Client: The target is a DUF35 domain-containing protein, with this sequence: MKEQQSFAPEFEHFYDYARQGELRFPKCESCGRFHWYPMKRCPHCRSEKIGWGQVRRNGTLFSWTVVRHAFDPAFADRLPYMVGLVEFDDAPGVRFVTNLTGADAEAVHIGMELEPVFAASNDPHPLVTFRPARAVDRA

The starting minibinder is: GRESFLELMQQMLAVIQQAAEEGDSEEEAEEQLEQLFNRFMKDYKDSPEARSMYKFLKRVIKQLYQ

Here is the predicted structure of the unmutated complex.
Amino acid sequence: MKEQQSFAPEFEHFYDYARQGELRFPKCESCGRFHWYPMKRCPHCRSEKIGWGQVRRNGTLFSWTVVRHAFDPAFADRLPYMVGLVEFDDAPGVRFVTNLTGADAEAVHIGMELEPVFAASNDPHPLVTFRPARAVDRA
Amino acid sequence: GRESFLELMQQMLAVIQQAAEEGDSEEEAEEQLEQLFNRFMKDYKDSPEARSMYKFLKRVIKQLYQ
Repeated sequence: MKEQQSFAPEFEHFYDYARQGELRFPKCESCGRFHWYPMKRCPHCRSEKIGWGQVRRNGTLFSWTVVRHAFDPAFADRLPYMVGLVEFDDAPGVRFVTNLTGADAEAVHIGMELEPVFAASNDPHPLVTFRPARAVDRA
Repeated sequence: GRESFLELMQQMLAVIQQAAEEGDSEEEAEEQLEQLFNRFMKDYKDSPEARSMYKFLKRVIKQLYQ
């Protein structure tokens, strides 16, 4: 079960871009629509011509939950942690699942602006997480 | 690890979101979630983290159908 579903080659492209500090999602070259997760064929028009569109703006929180339980005592120090679904104006239709950091659950709300955090790692599959967008000095 | 659960959650979300886009009923989307959960999470069924994930994804279904 895990062999083919866990290691679609297209997932490696996502992680390769993330290691370079770039957040990219699959974008069909035939219909122009984004989708997530990576797959060989566009779920909207079934084309196999799949590119990778870069997201350059912050995301918006669609939904989240707090995880308060762990099975492995080695992870007890990481509780509680948050999981969120993040969507993007420049990648419509993508809802990206990841960890939320940098705020307590009481400070988090649907519609909140979020910025990506790229792990500084030589890991082939670096984790991209999100945190509340910092106060921005206006240009 | 935790990345593995997140990847599985993402895969299940993708199926549920596509069902909503294709006009499936909320009940049909919930049935698909249950089938996916039983298939992908059978090795994790006893974990509170997996149960929390299931409850969360059911809430997400409600949001998609609002």

Consultant: All structures and outcomes here come from computation, not from experiment.

Client: What does Q10->N/P48->K/S52->K do to the binder?

Consultant: Q10, in helix 1, hydrogen-bonds to target W36 and the backbone of R95 and V97. In helix 3, P48 rests on target H69, while S52 has no steady partner. The mutant is favored by the calculation and becomes the template for further mutations. The shorter N10 keeps the bonds to W36 and V97, K48 stays on H69, and K52 grazes target T65 and V66. The smaller amide may fit better, but no single mutation can take the credit.

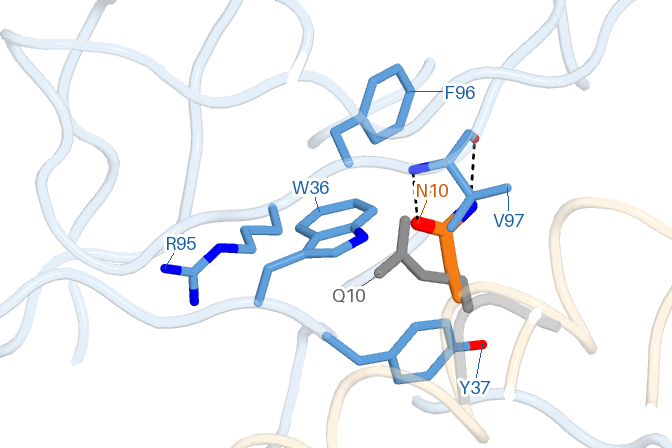
Q10->N, old side chain gray and new orange, with target W36, Y37, R95 and V97 in blue. These views use one predicted model apiece and draw its polar contacts as dashes; some don't hold up in repeat predictions, and the text doesn't count them.

Client: What about Q11->M?

Consultant: Q11 lies against target F7 and Y37 and hydrogen-bonds to Y37. This mutant is predicted to bind much more weakly, and it cannot be placed reliably on the target. Methionine cannot replace that hydrogen bond, which may matter in this particular template.

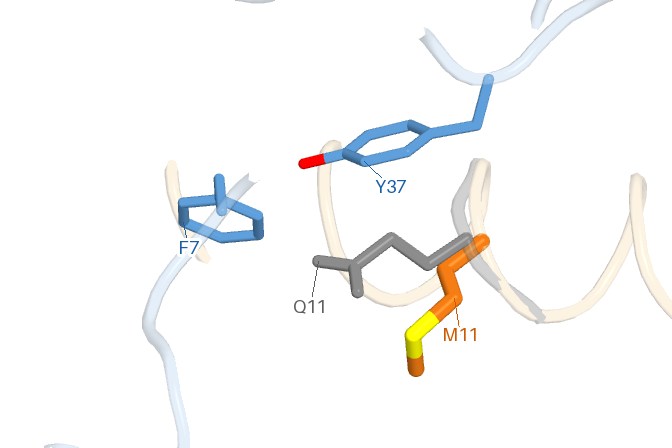
Q11->M beside target F7 and Y37.

Client: And R2->K/E49->Q/Q63->K?

Consultant: R2 has no lasting contact here. E49 touches target A70 and F71 and bonds to the F71 backbone, while Q63 bonds to target S63 and the F62 backbone. The calculation strongly disfavors the combination. With no dependable structure, the cause cannot be assigned.

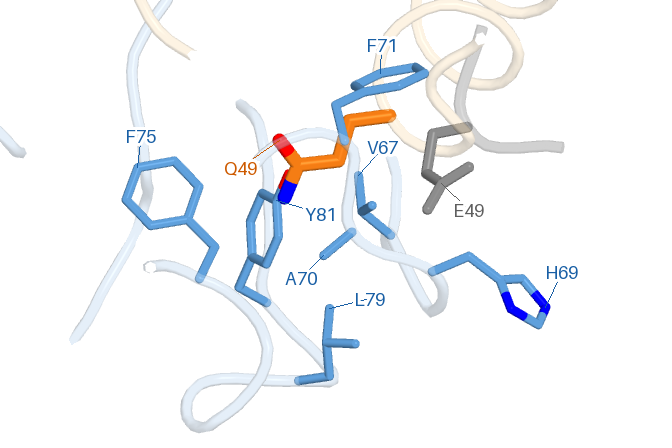
E49->Q near target A70, F71 and Y81.

Client: What happens with E49->Q alone?

Consultant: That changes only the glutamate beside target A70 and F71, and predicted binding is far weaker. The binder shifts, Q49 bonds to the backbone of target V66 and R68, and binder K48 leaves target H69. Glutamine is nearly the same size, so the carboxylate itself probably helps position helix 3.

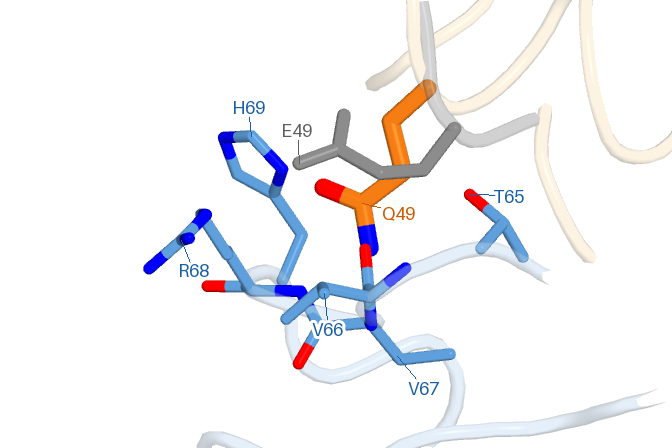
E49->Q with target V66, V67 and R68.

Client: How about N10->Q/L13->N/Q63->K/L64->I?

Consultant: N10 bonds to target W36 and V97, and L13 sits against target L85, R95 and V97. Q63 and L64 both touch target F62. The set is heavily disfavored by the calculation and yields no trustworthy placement. A polar residue on the greasy patch under L13 is one plausible cause among several.

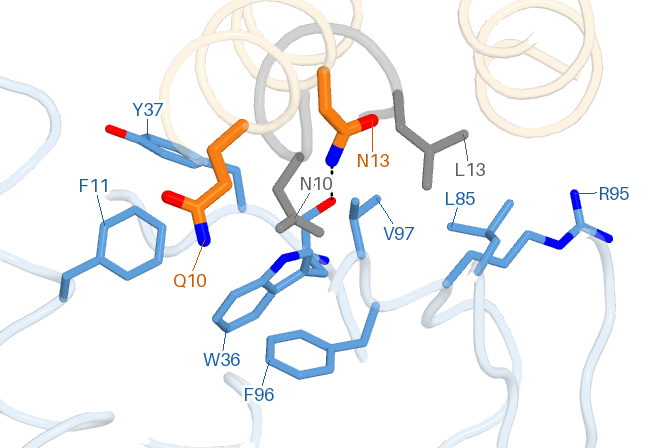
N10->Q/L13->N among target W36, L85, R95 and V97.

Client: What does L13->Q do by itself?

Consultant: L13 covers target L85, V97 and R95. The mutant is predicted to bind far more weakly, with no convincing arrangement on the target. An amide would give up water here with few partners to compensate, so the patch probably needs a hydrophobic side chain.

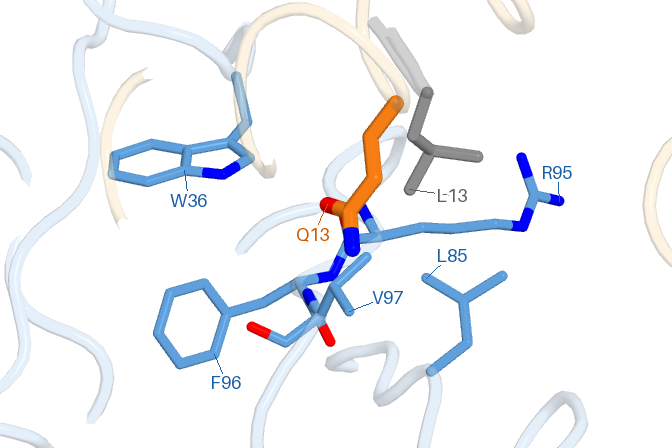
L13->Q facing target L85, R95 and V97.

Client: And S4->T/Q11->M/Q17->D/S47->T?

Consultant: S4 has no regular partner, Q11 bonds to target Y37, Q17 bonds to target R95 and the G93 backbone, and S47 touches target F71. This mutant is predicted to bind more tightly and becomes the template. D17 forms a salt bridge with R95, M11 lies on Y37, T47 keeps F71, and T4 stays free. Binder R2 also reaches target F75 and P126, and binder E3 the backbone of target L127. The salt bridge is a likely contributor, though it is not isolated. Q11->M, so costly alone, is carried forward in this company.

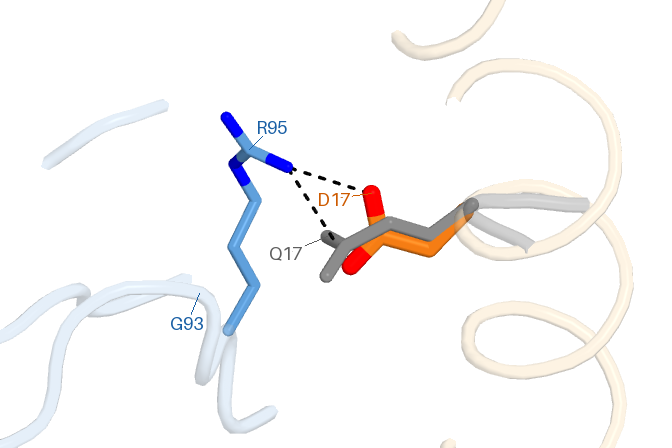
Q17->D beside target G93 and R95.

Client: What comes of L13->N/A14->S/E49->L?

Consultant: L13 occupies its hydrophobic patch, and A14 meets target Y37. E49 now contacts target V67, A70 and F71, bonding to Y81 and the F71 backbone. The calculation disfavors this mutant by a wide margin. The binder sits differently, with N13 bonding to target Y37 and the V97 backbone, S14 bonding to target D72, and L49 finding no steady partner. The new hydrogen bonds apparently cannot repay the loss of the original fit.

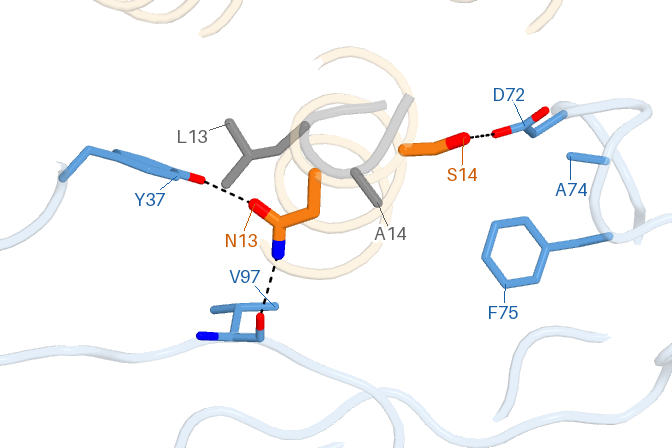
L13->N/A14->S with target Y37, D72 and V97.

Client: How does E7->V/N10->W/R39->K fare?

Consultant: E7 lies among target F7, F11 and Y15 and bonds to Y15. N10 bonds to target W36 and V97, while R39 makes no stable contact. Much weaker binding is predicted, and no reliable complex emerges. Tryptophan may be too bulky for the asparagine's site, and valine cannot bond to Y15, but these effects cannot be separated.

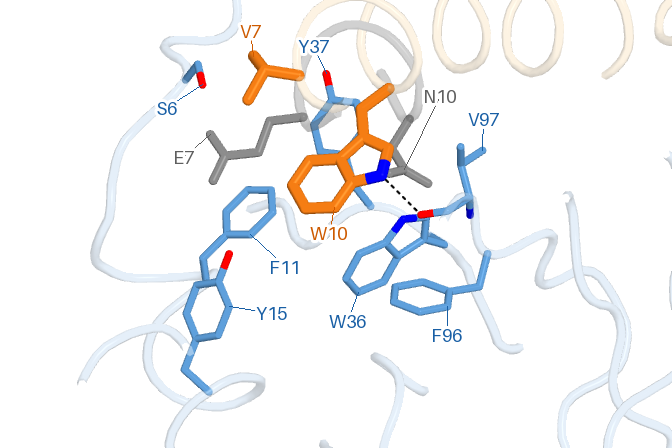
E7->V/N10->W near target F11, Y15, W36 and V97.

Client: What about E3->N/M9->F/E49->S/L64->H?

Consultant: E3 bonds to the backbone of target L127, M9 brushes target V97, E49 holds target F71 and Y81, and L64 rests on target F62 and R95. The mutant is disfavored by the calculation. In a shifted complex, F9 gains target V83, L85 and V97, N3 touches target H125, and H64 bonds to target S63, while S49 only skims F71. The extra packing at position 9 may be outweighed by what positions 49 and 64 give up.

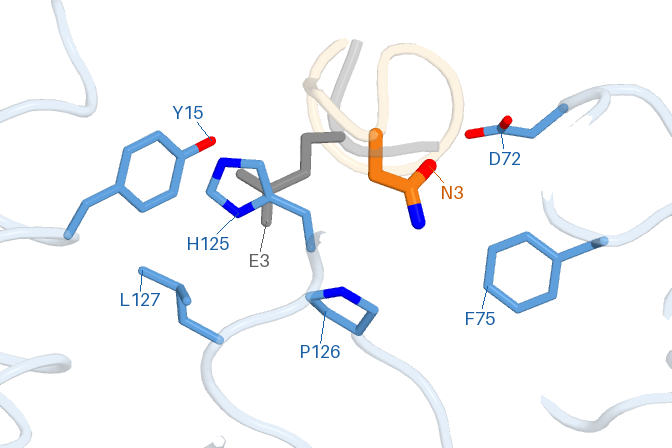
E3->N near target H125, P126 and L127.

Client: And E3->M/T47->L/E49->V/F56->Q?

Consultant: E3 reaches target L127, T47 and E49 share target F71, and F56 lies across the target strand at S63, W64 and T65. Predicted binding weakens sharply. The binder adopts another orientation, with M3 on target F7 and Y15, Q56 on target H69 and F71, and neither L47 nor V49 engaged. Losing the aromatic ring and the carboxylate together probably unseats helix 3.

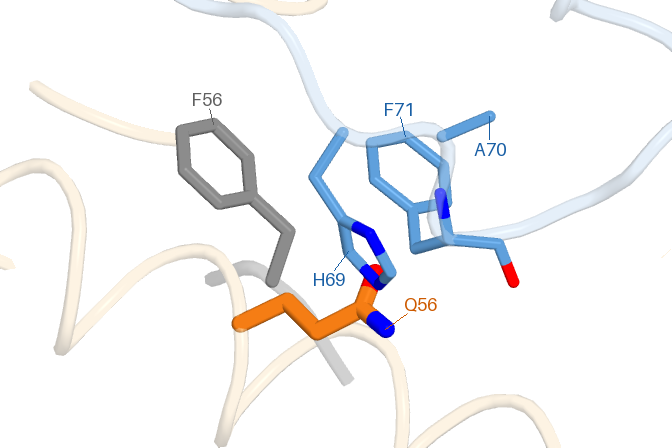
F56->Q with target H69, A70 and F71.

Client: What does N10->I do?

Consultant: N10 hydrogen-bonds to target W36 and the V97 backbone. The mutation is strongly disfavored by the calculation. I10 touches target Y37 and V97 but makes neither bond, and binder R2 and E3 lose contacts too. Despite its hydrophobic neighbors, this position seems to need a polar group to satisfy the indole and the strand backbone.

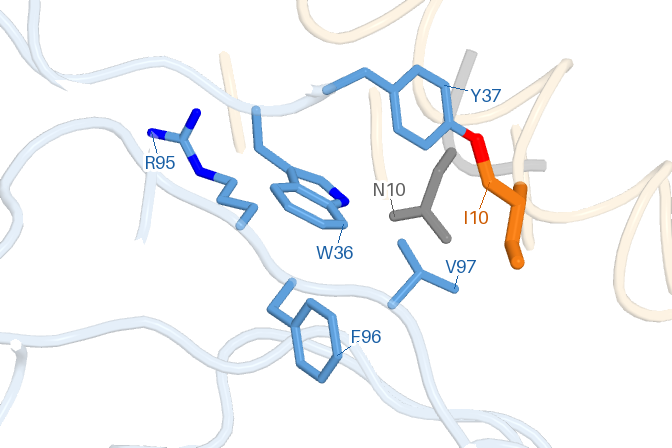
N10->I among target W36, Y37 and V97.

Client: How about R2->K/E3->Y/F5->D/E49->R?

Consultant: R2 touches target F75 and P126, E3 bonds to target L127, and F5 and E49 both contact target F71. The mutant is predicted to bind much more weakly. It docks differently, with R49 forming a salt bridge to target D72, Y3 on target F7 and Y15, D5 on target F75, and K2 hardly in contact. Reversing the charge at 49 and removing the ring at 5 may both disturb the fit around F71.

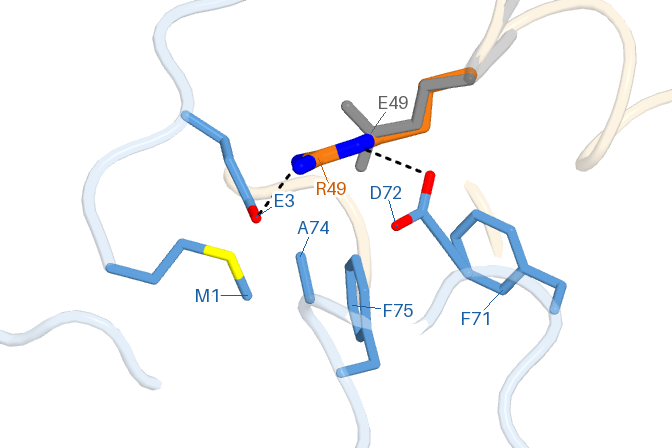
E49->R near target F71, D72 and F75.

Client: And E3->D?

Consultant: E3 bonds to the backbone of target L127. The calculation sees essentially no change, so the template keeps E3. The shorter D3 only grazes target Q4 and P126, while binder E7 gains contact with target S6 and the F7 backbone. The L127 bond appears dispensable, or easily offset.

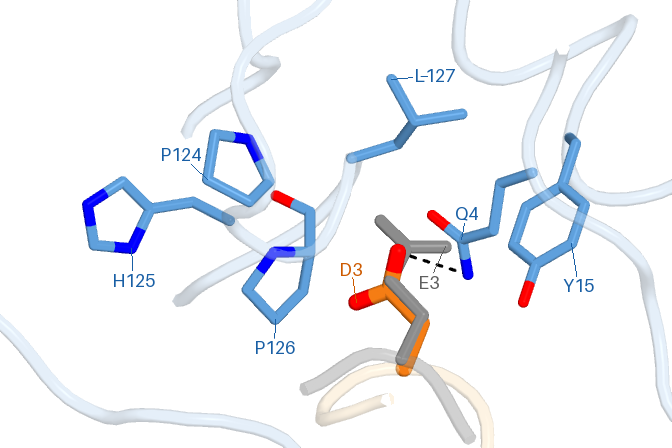
E3->D near target Q4, P126 and L127.

Client: What does Q63->K do alone?

Consultant: Q63 rests on target F62 and bonds to its backbone and to target S63. Tighter binding is predicted, and this mutant becomes the template. K63 keeps its hold on F62 but drops the S63 bond. The binder shifts, and its N-terminus trades target F75, P126 and L127 for S6 and F7. The local contacts do not explain the gain, which may come from that repositioning. Its presence in disfavored combinations evidently says little about its own effect.

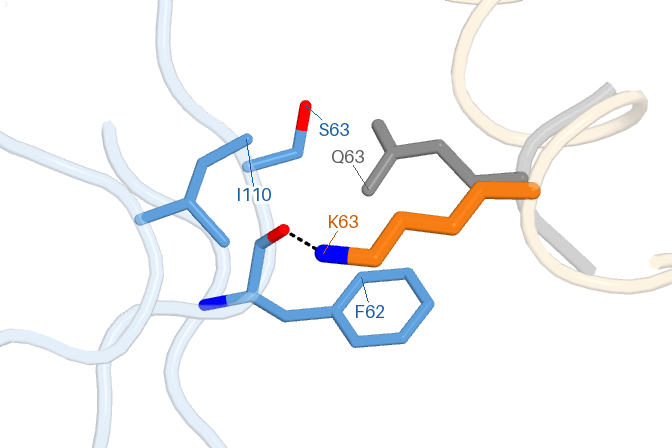
Q63->K beside target F62, S63 and I110.

Client: What about L13->Q/A14->G/E49->Q?

Consultant: In this template L13 touches target L85 and V97, A14 touches target Y37, and E49 lies against target R68 and H69. The calculation heavily disfavors the mutant and finds no credible placement. Glycine removes a methyl group and tends to loosen helices, which could compound the loss of the leucine and the charge.

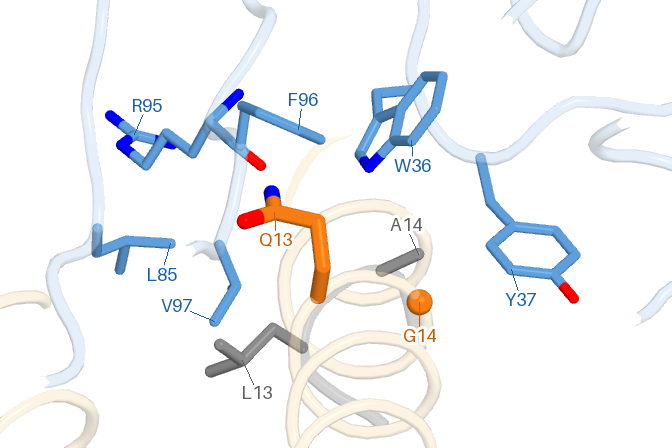
L13->Q/A14->G with target Y37, L85 and V97.

Client: And L13->Q alone on this template?

Consultant: It replaces just the leucine over target L85 and V97. Again the prediction is for far weaker binding, with no dependable structure. Seeing this in two templates strengthens the inference that hydrophobic packing here is essential.

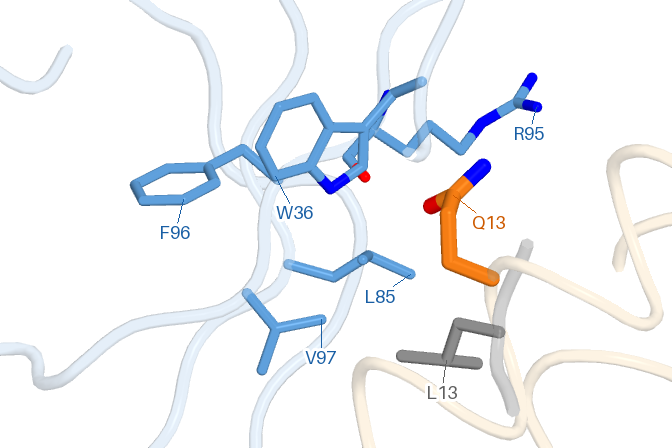
L13->Q near target L85, F96 and V97.

Client: How does E49->Q behave here?

Consultant: E49 contacts target R68 and H69, without its earlier bond to F71. The mutant is predicted to bind much more weakly. Q49 moves to target V67 and F71 and bonds to Y81, while the shifted binder loses its N-terminal bonds to target S6. Glutamate makes similar contacts in an earlier template, so these alone do not explain the drop. The charge probably matters more than any one bond.

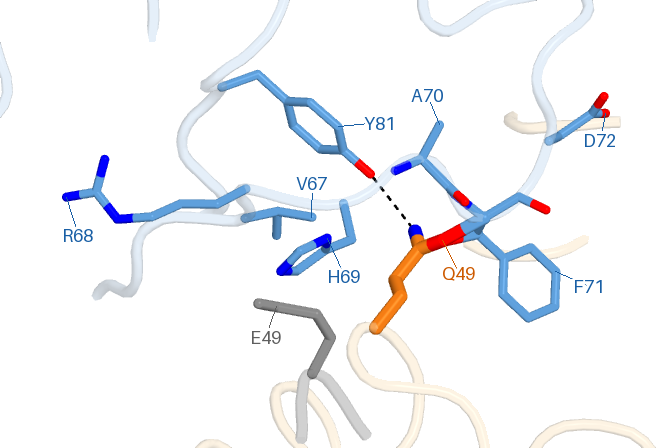
E49->Q among target V67, R68, H69, F71 and Y81.

Client: Which design comes out best overall?

Consultant: The template carrying S4->T/Q10->N/Q11->M/Q17->D/S47->T/P48->K/S52->K/Q63->K. It is predicted to bind far more tightly than the start, with a confidently modelled interface. Its sequence is: GRETFLELMNMMLAVIDQAAEEGDSEEEAEEQLEQLFNRFMKDYKDTKEARKMYKFLKRVIKKLYQ

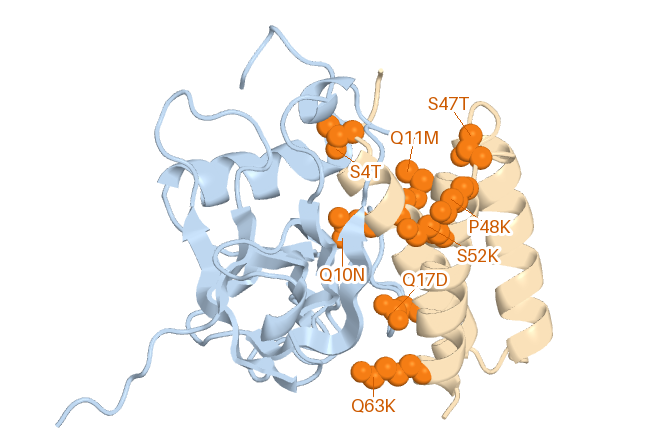
The final complex, target pale blue and binder pale orange, with side chains that differ from the start as orange spheres.

Client: What does this target want from a binder?

Consultant: The predictions most clearly favor three binder residues. Position 10 suits a small amide that bonds to target W36 and the V97 backbone. Position 13 needs a hydrophobic side chain like leucine over target L85 and V97. Position 49 calls for glutamate beside the target loop from R68 to F71. Lysine at 63, against target F62, is also favored as a single mutation.

With less direct support, they favor aspartate at 17 paired with target R95, alanine at 14 against target Y37, and glutamate at 7 bonding to target Y15. On helix 3, binder F56, V60 and L64 supply a hydrophobic face for target F62 to T65 and L85. Binder position 3 tolerates either acid, and methionine at 11 depends on context.

Avoid polar residues at 13, hydrophobic or bulky ones at 10, and losing the negative charge at 49, even to glutamine.